The target was a DUF2442 domain-containing protein from Bacteroidota, possibly a single domain of the full protein. Its site lay mainly along strands, bordered by loops and a helix. The binder was a nanobody, numbered here sequentially along its chain. All structures and outcomes were computed, and none was checked by experiment.

Target sequence: MEKAYNIDSVLITDEHLILVIDNQEYKFLLSDISEKLSRASDMERNDFRISPSGYGIHWRLLDEDISLNGLFSKSR

Starting nanobody: QVQLQESGGGLVQAGGSLKLSCTASGLTSSLQTMGWFRQIARKKREFVASIIIGNGDTNYLDSVKGRFIISRDDAKNTLYLQMNSLKPEDTAVYYCAASSRYITTGKERLYNYWGQGTQVTVSS

The site comprised the target's strand residues Asp8 to Leu11, Ile18, Val20, Glu25, Phe48 and Ile50, loop residues Ile7, Asp22 and Asn23, and helical Asn46. Every replacement was made in the nanobody, and each variant was compared with the best design so far.

## Variant 1: T105R

Thr105, in CDR3, had no assignable partners, because the starting nanobody could not be placed reliably on the target. Replacing it with arginine was predicted to be harmless but no help. The placement stayed uncertain, and threonine was kept.

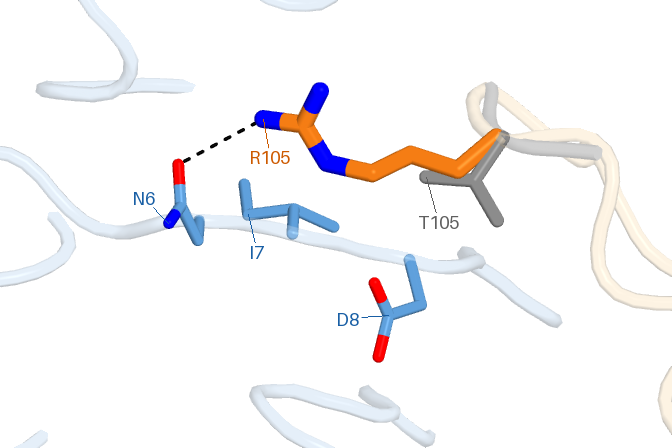
T105R near the target's Asn6, Ile7 and Asp8, with the old side chain in gray, the new one in orange and target residues in blue. Throughout, dashed lines are the polar contacts of just the one model drawn; the text goes by what most predictions agree on, which may be fewer bonds.

## Variant 2: R101L

Leucine replaced Arg101 of CDR3, whose contacts were likewise unknown. The prediction was harmful, and the change was dropped. Leucine lacks arginine's charge and hydrogen-bond donors, which may have mattered, although neither model was settled enough to show it.

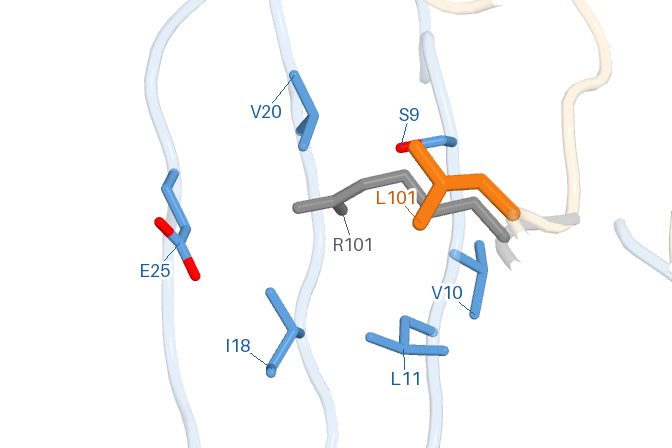
R101L near the target's Ser9, Leu11, Val20 and Glu25.

## Variant 3: S100D

The neighboring Ser100, also without defined partners, became aspartate. This was predicted to make little difference. The added negative charge brought no dependable binding mode, and serine stayed.

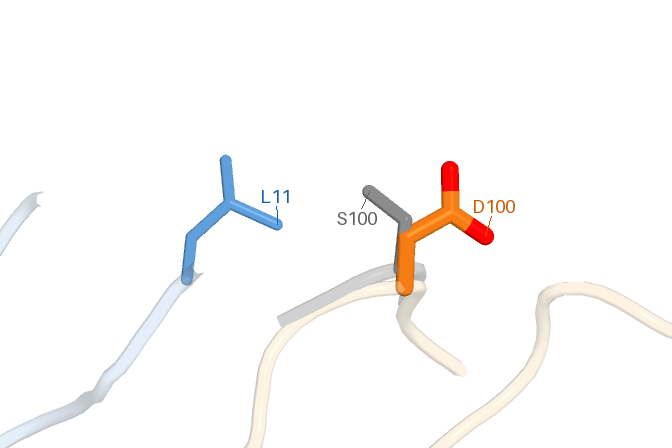
S100D beside the target's Leu11.

## Variant 4: L110W

Further along CDR3, Leu110 had no established contacts when it was exchanged for tryptophan. The larger side chain was predicted to be neutral and was not adopted. Extra hydrophobic surface here did not settle the complex.

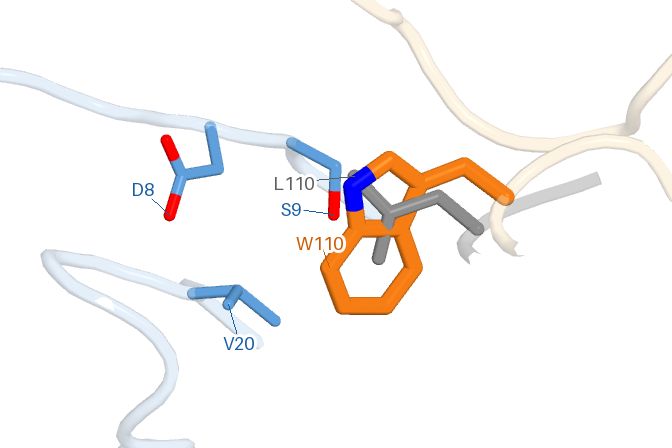
L110W near the target's Asp8, Ser9 and Val20.

## Variant 5: L110S

The same leucine was next changed to serine. That replacement was predicted to be harmful and was discarded. No trustworthy contacts emerged, but the contrast with tryptophan suggested that the position needed some nonpolar bulk.

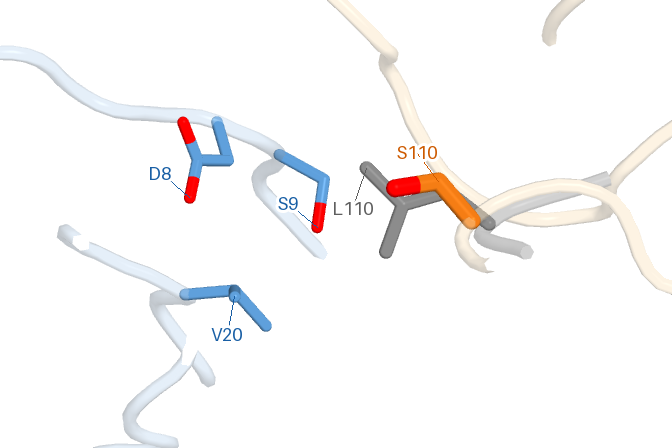
L110S near the target's Asp8, Ser9 and Val20.

## Variant 6: L110Y

Tyrosine was then tried in place of Leu110. It came out as harmless in the prediction, with no gain and no clear placement. Large side chains seemed about interchangeable here, and leucine remained.

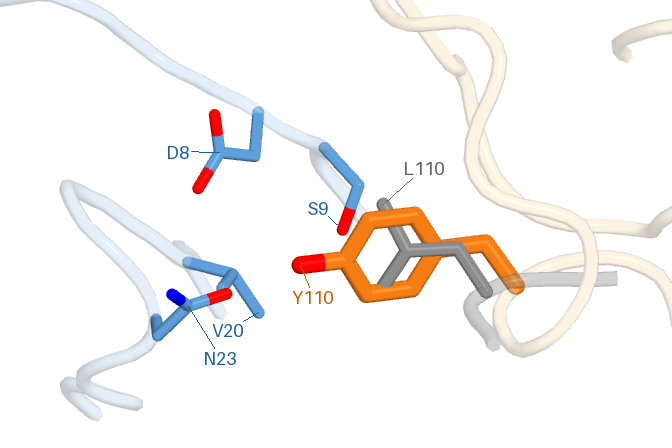
L110Y near the target's Asp8, Val20 and Asn23.

## Variant 7: Q32R

In CDR1, Gln32, with no known partners, was replaced by arginine. The change was predicted to be helpful, and this variant became the best design so far. The nanobody now took a defined position, with Arg32 lying against the target's Asn46 and hydrogen-bonding to both its backbone and its side chain. Arginine's reach and multiple donors probably helped to secure this particular arrangement.

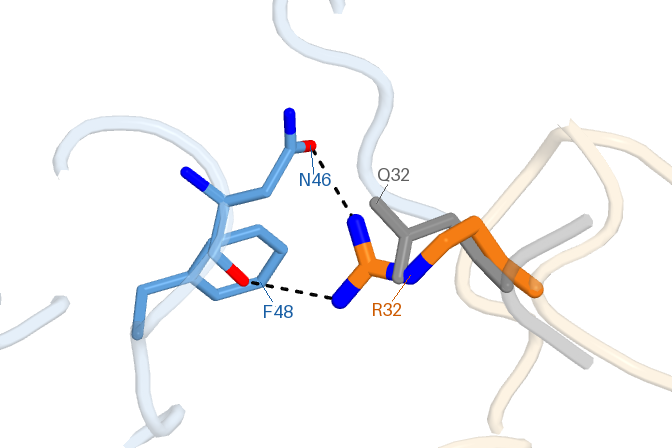
Q32R with the target's Asn46 and Phe48.

## Variant 8: K107N + L110Y

In the Arg32 design, Lys107 rested on the target's Asp8, formed a salt bridge with it and hydrogen-bonded to Asn23, while Leu110 lay against Asp8 and Val20. Changing them to asparagine and tyrosine was predicted to be harmful, so both were rejected. The complex lost its definition. Removal of the lysine's charge was a plausible cause, but tyrosine had been tested alone only before Arg32 was present.

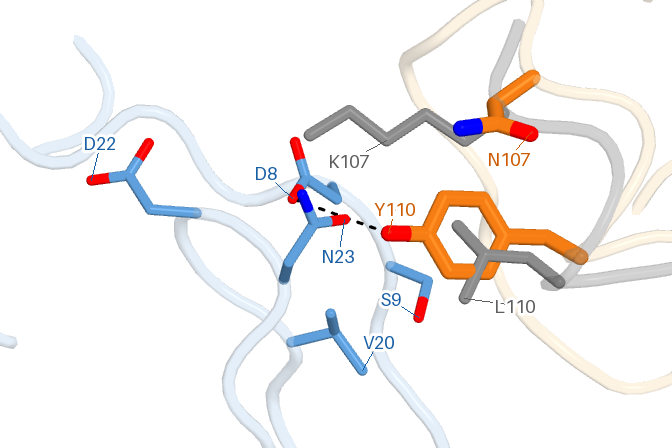
K107N + L110Y near the target's Asp8, Val20, Asp22 and Asn23.

## Variant 9: Y102E

Glutamate replaced Tyr102, which made a backbone-to-backbone hydrogen bond with the target's Val10 and packed against Val10, Phe48 and Ile50. The predicted effect was very harmful, and tyrosine stayed. No reliable placement survived. A carboxylate was probably a poor substitute for an aromatic ring on this hydrophobic patch.

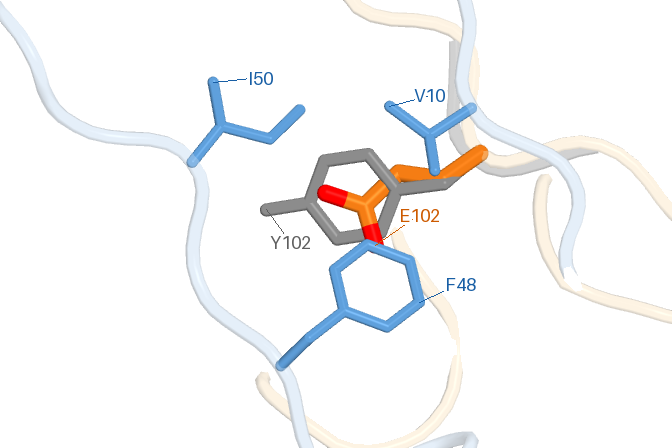
Y102E near the target's Val10, Phe48 and Ile50.

## Variant 10: R101N

Arg101, now lying against the target's Ser9 and hydrogen-bonded to it, became asparagine. This was predicted to be harmful and was not kept. The model turned uncertain, perhaps because asparagine, though polar, lacks arginine's length and charge.

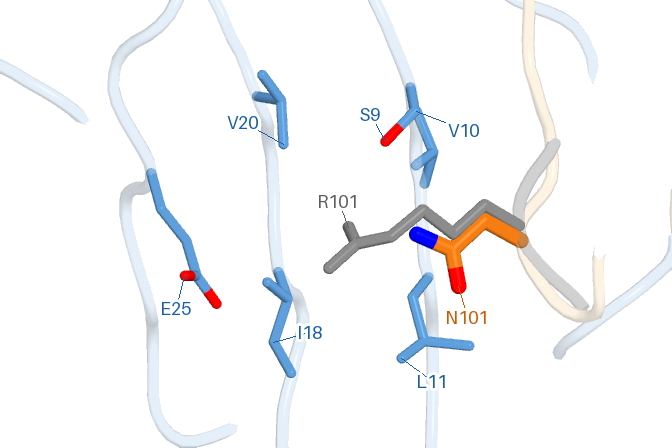
R101N near the target's Ser9, Val20 and Glu25.

## Variant 11: R32T

Threonine took the place of Arg32, the partner of the target's Asn46. The prediction marked it as harmful, and arginine was retained. The nanobody could no longer be positioned with confidence. A short, branched side chain presumably could not supply the hydrogen bonds this design relied on.

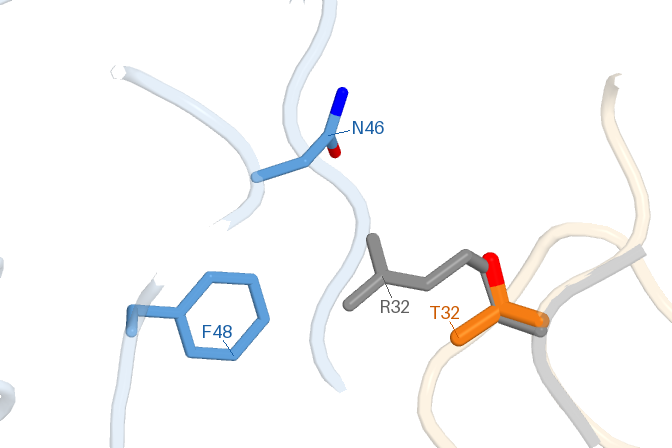
R32T near the target's Asn46 and Phe48.

## Variant 12: I103S + T105E

Ile103, which only grazed the target's Asp8 and Ser9, became serine, and Thr105, which packed against Asp8, became glutamate. Together they were predicted to be very harmful and were dropped. The binding mode became unclear. Repulsion between Glu105 and Asp8 was one likely factor, though isoleucine might also have supported the loop's shape.

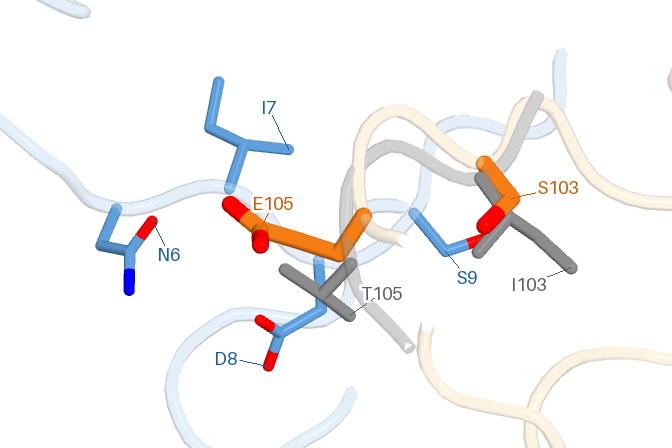
I103S + T105E near the target's Ile7, Asp8 and Ser9.

## Variant 13: Y102F

Phenylalanine replaced Tyr102, whose partners were still the target's Val10, Phe48 and Ile50. Removing the hydroxyl was predicted to be harmful in this design, so tyrosine remained. The placement was no longer dependable. The contacts did not explain this, since tyrosine's hydrogen bond came from its backbone.

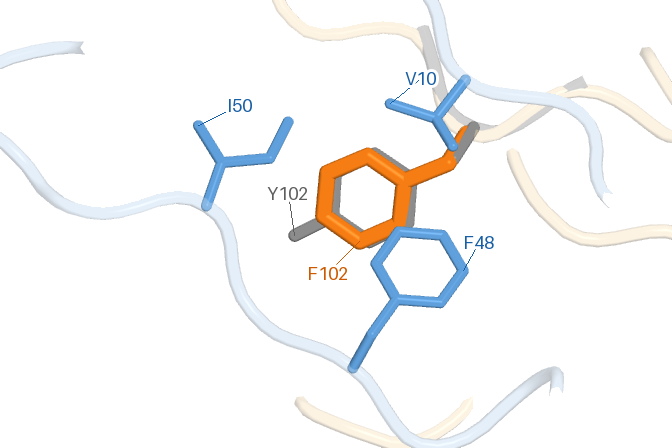
Y102F near the target's Val10, Phe48 and Ile50.

## Variant 14: D57Y

Asp57 of CDR2, in marginal contact with the target's Arg49, was changed to tyrosine. The outcome was predicted to be harmful, and aspartate was kept. The model gave no firm contacts, but a loose attraction between opposite charges may have been lost.

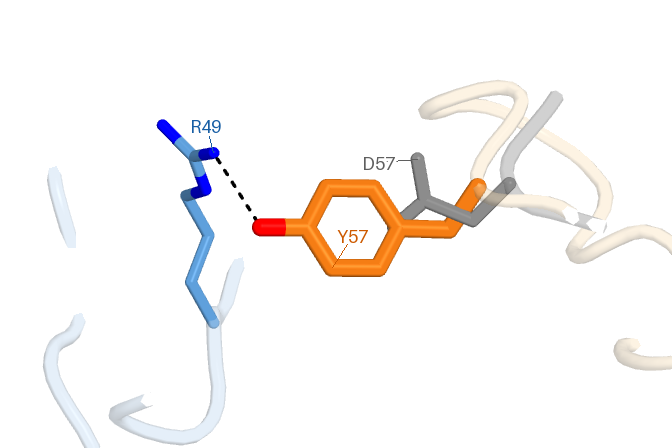
D57Y beside the target's Arg49.

## Variant 15: T104Y

Thr104 hydrogen-bonded to the backbone of the target's Ile7 and Asp8, and its own backbone paired with that of Asp8. Tyrosine in its place was predicted to be helpful, and joined Arg32 in the best design so far.

Tyr104 kept the backbone pairing and packed against Ile7, Ser9, Val10 and Ile50. Covering this largely nonpolar surface probably outweighed the loss of threonine's side-chain bonds. Other contacts shifted too. Arg101 traded its hydrogen bond to Ser9 for a salt bridge with Glu25, and Thr105 gained a hydrogen bond to Asp8. Tyr102 left Ile50 and bonded to Asn46, while Arg32 lost its bond to the Asn46 backbone.

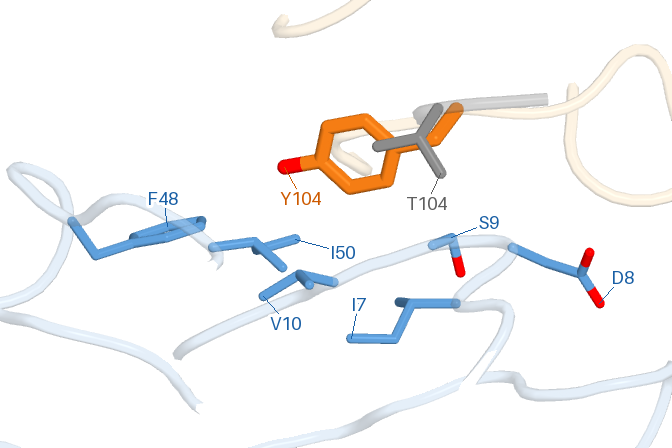
T104Y with the target's Ile7, Asp8, Ser9, Val10 and Ile50.

## Variant 16: Y102R + K107R

Arginine replaced both Tyr102, which engaged the target's Val10, Asn46 and Phe48, and Lys107, which engaged Asp8 and Asn23. The pair was predicted to be very harmful and was discarded.

Arg102 kept the backbone bond to Val10, touched Phe48 and hydrogen-bonded to the backbone of Asn46 and Phe48, but no longer packed on Val10. Arg107 preserved the Asp8 salt bridge but lost Asn23, and Tyr104 slipped off Ile7. The new polar bonds apparently did not make up for these losses, though the two replacements could not be judged separately.

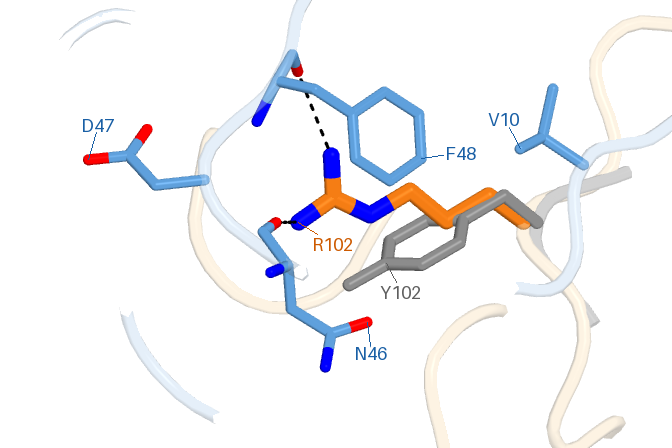
Y102R with the target's Val10, Asn46 and Phe48.

## Variant 17: R101K + Y104L

Arg101, which lay on the target's Ser9 and formed a salt bridge with Glu25, became lysine. Tyr104, packed against Ile7, Ser9, Val10 and Ile50, became leucine. This combination was predicted to be very harmful, and neither change was kept.

Lys101 still touched Ser9 but missed Glu25. Leu104 kept the backbone pairing and most of the packing, adding Asp8 but losing Val10. Elsewhere, Tyr102 regained Ile50 and lost its Asn46 bond, Leu110 left Val20, and Asp57 formed a salt bridge with Arg49. Shorter reach at either replaced position could have been responsible.

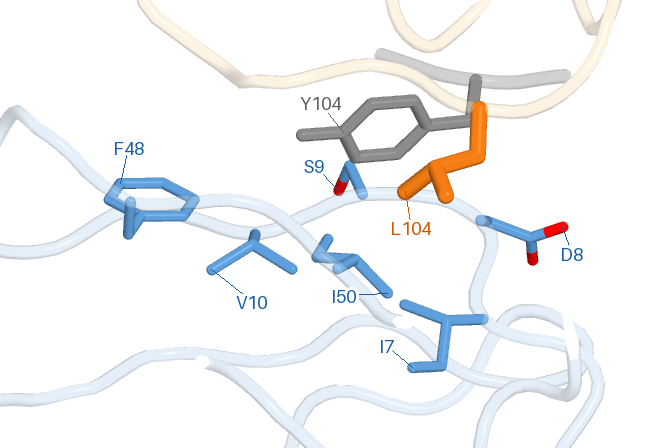
Y104L with the target's Ile7, Asp8, Ser9, Val10 and Ile50.

## Variant 18: R32N + Y102F

Arg32, by now only brushing the target's Asn46, became asparagine. Tyr102, which bonded to Asn46 and the Val10 backbone and packed against Val10 and Phe48, became phenylalanine. The prediction for the pair was helpful, and both were carried forward.

Asn32 also made only slight contact with Asn46. Phe102 kept the Val10 backbone bond and packed against Asn46 and Phe48, while Arg101 recovered its hydrogen bond to Ser9. Y102F alone had been predicted to be harmful before Tyr104 was present, so its effect seemed to depend on its surroundings. Neither replacement could be credited individually.

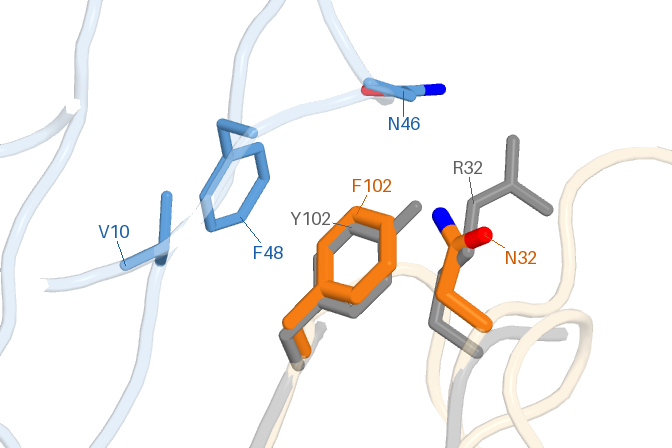
R32N + Y102F with the target's Val10, Asn46 and Phe48.

## The resulting design and the target's preferences

Variant 18 was the best design overall, differing from the start by Q32N + Y102F + T104Y. It was predicted to be far better than the starting nanobody, although confidence in its interface was only moderate.

Final nanobody: QVQLQESGGGLVQAGGSLKLSCTASGLTSSLNTMGWFRQIARKKREFVASIIIGNGDTNYLDSVKGRFIISRDDAKNTLYLQMNSLKPEDTAVYYCAASSRFIYTGKERLYNYWGQGTQVTVSS

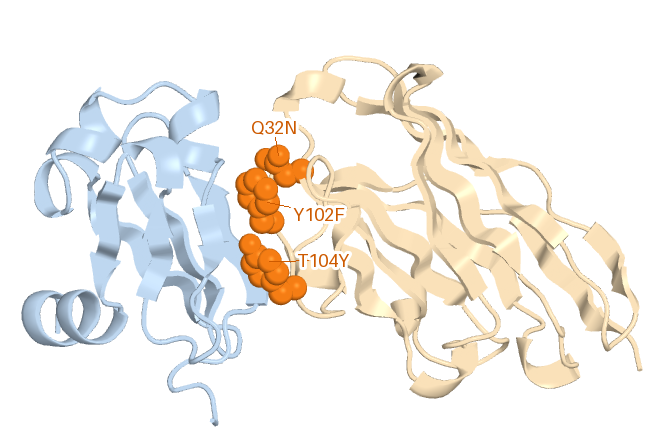
The whole final complex, with the target in pale blue, the binder in pale orange and the side chains that differ from the start as orange spheres.

CDR3 carried the modelled interface, with the backbone of positions 102 and 104 paired to the target's Val10 and Asp8. The predictions favored aromatic side chains at both: Phe102 against Asn46 and Phe48, and Tyr104 across Ser9, Val10 and Ile50. Around them they favored Arg101 for Ser9 and Glu25, Lys107 for Asp8 and Asn23, Thr105 as a hydrogen-bond partner for Asp8, and a bulky hydrophobic residue such as Leu110 against Asp8 and Val20. Arginine at position 32 helped early but appeared dispensable once CDR3 had changed.

The predictions argued against shortening Arg101, putting a small polar residue at 110, or exchanging Asp57 for tyrosine. They also disfavored charge at 102 and an acid at 105 beside the target's Asp8, although the evidence on that acid, on Arg102 and on Lys107 came only from paired replacements.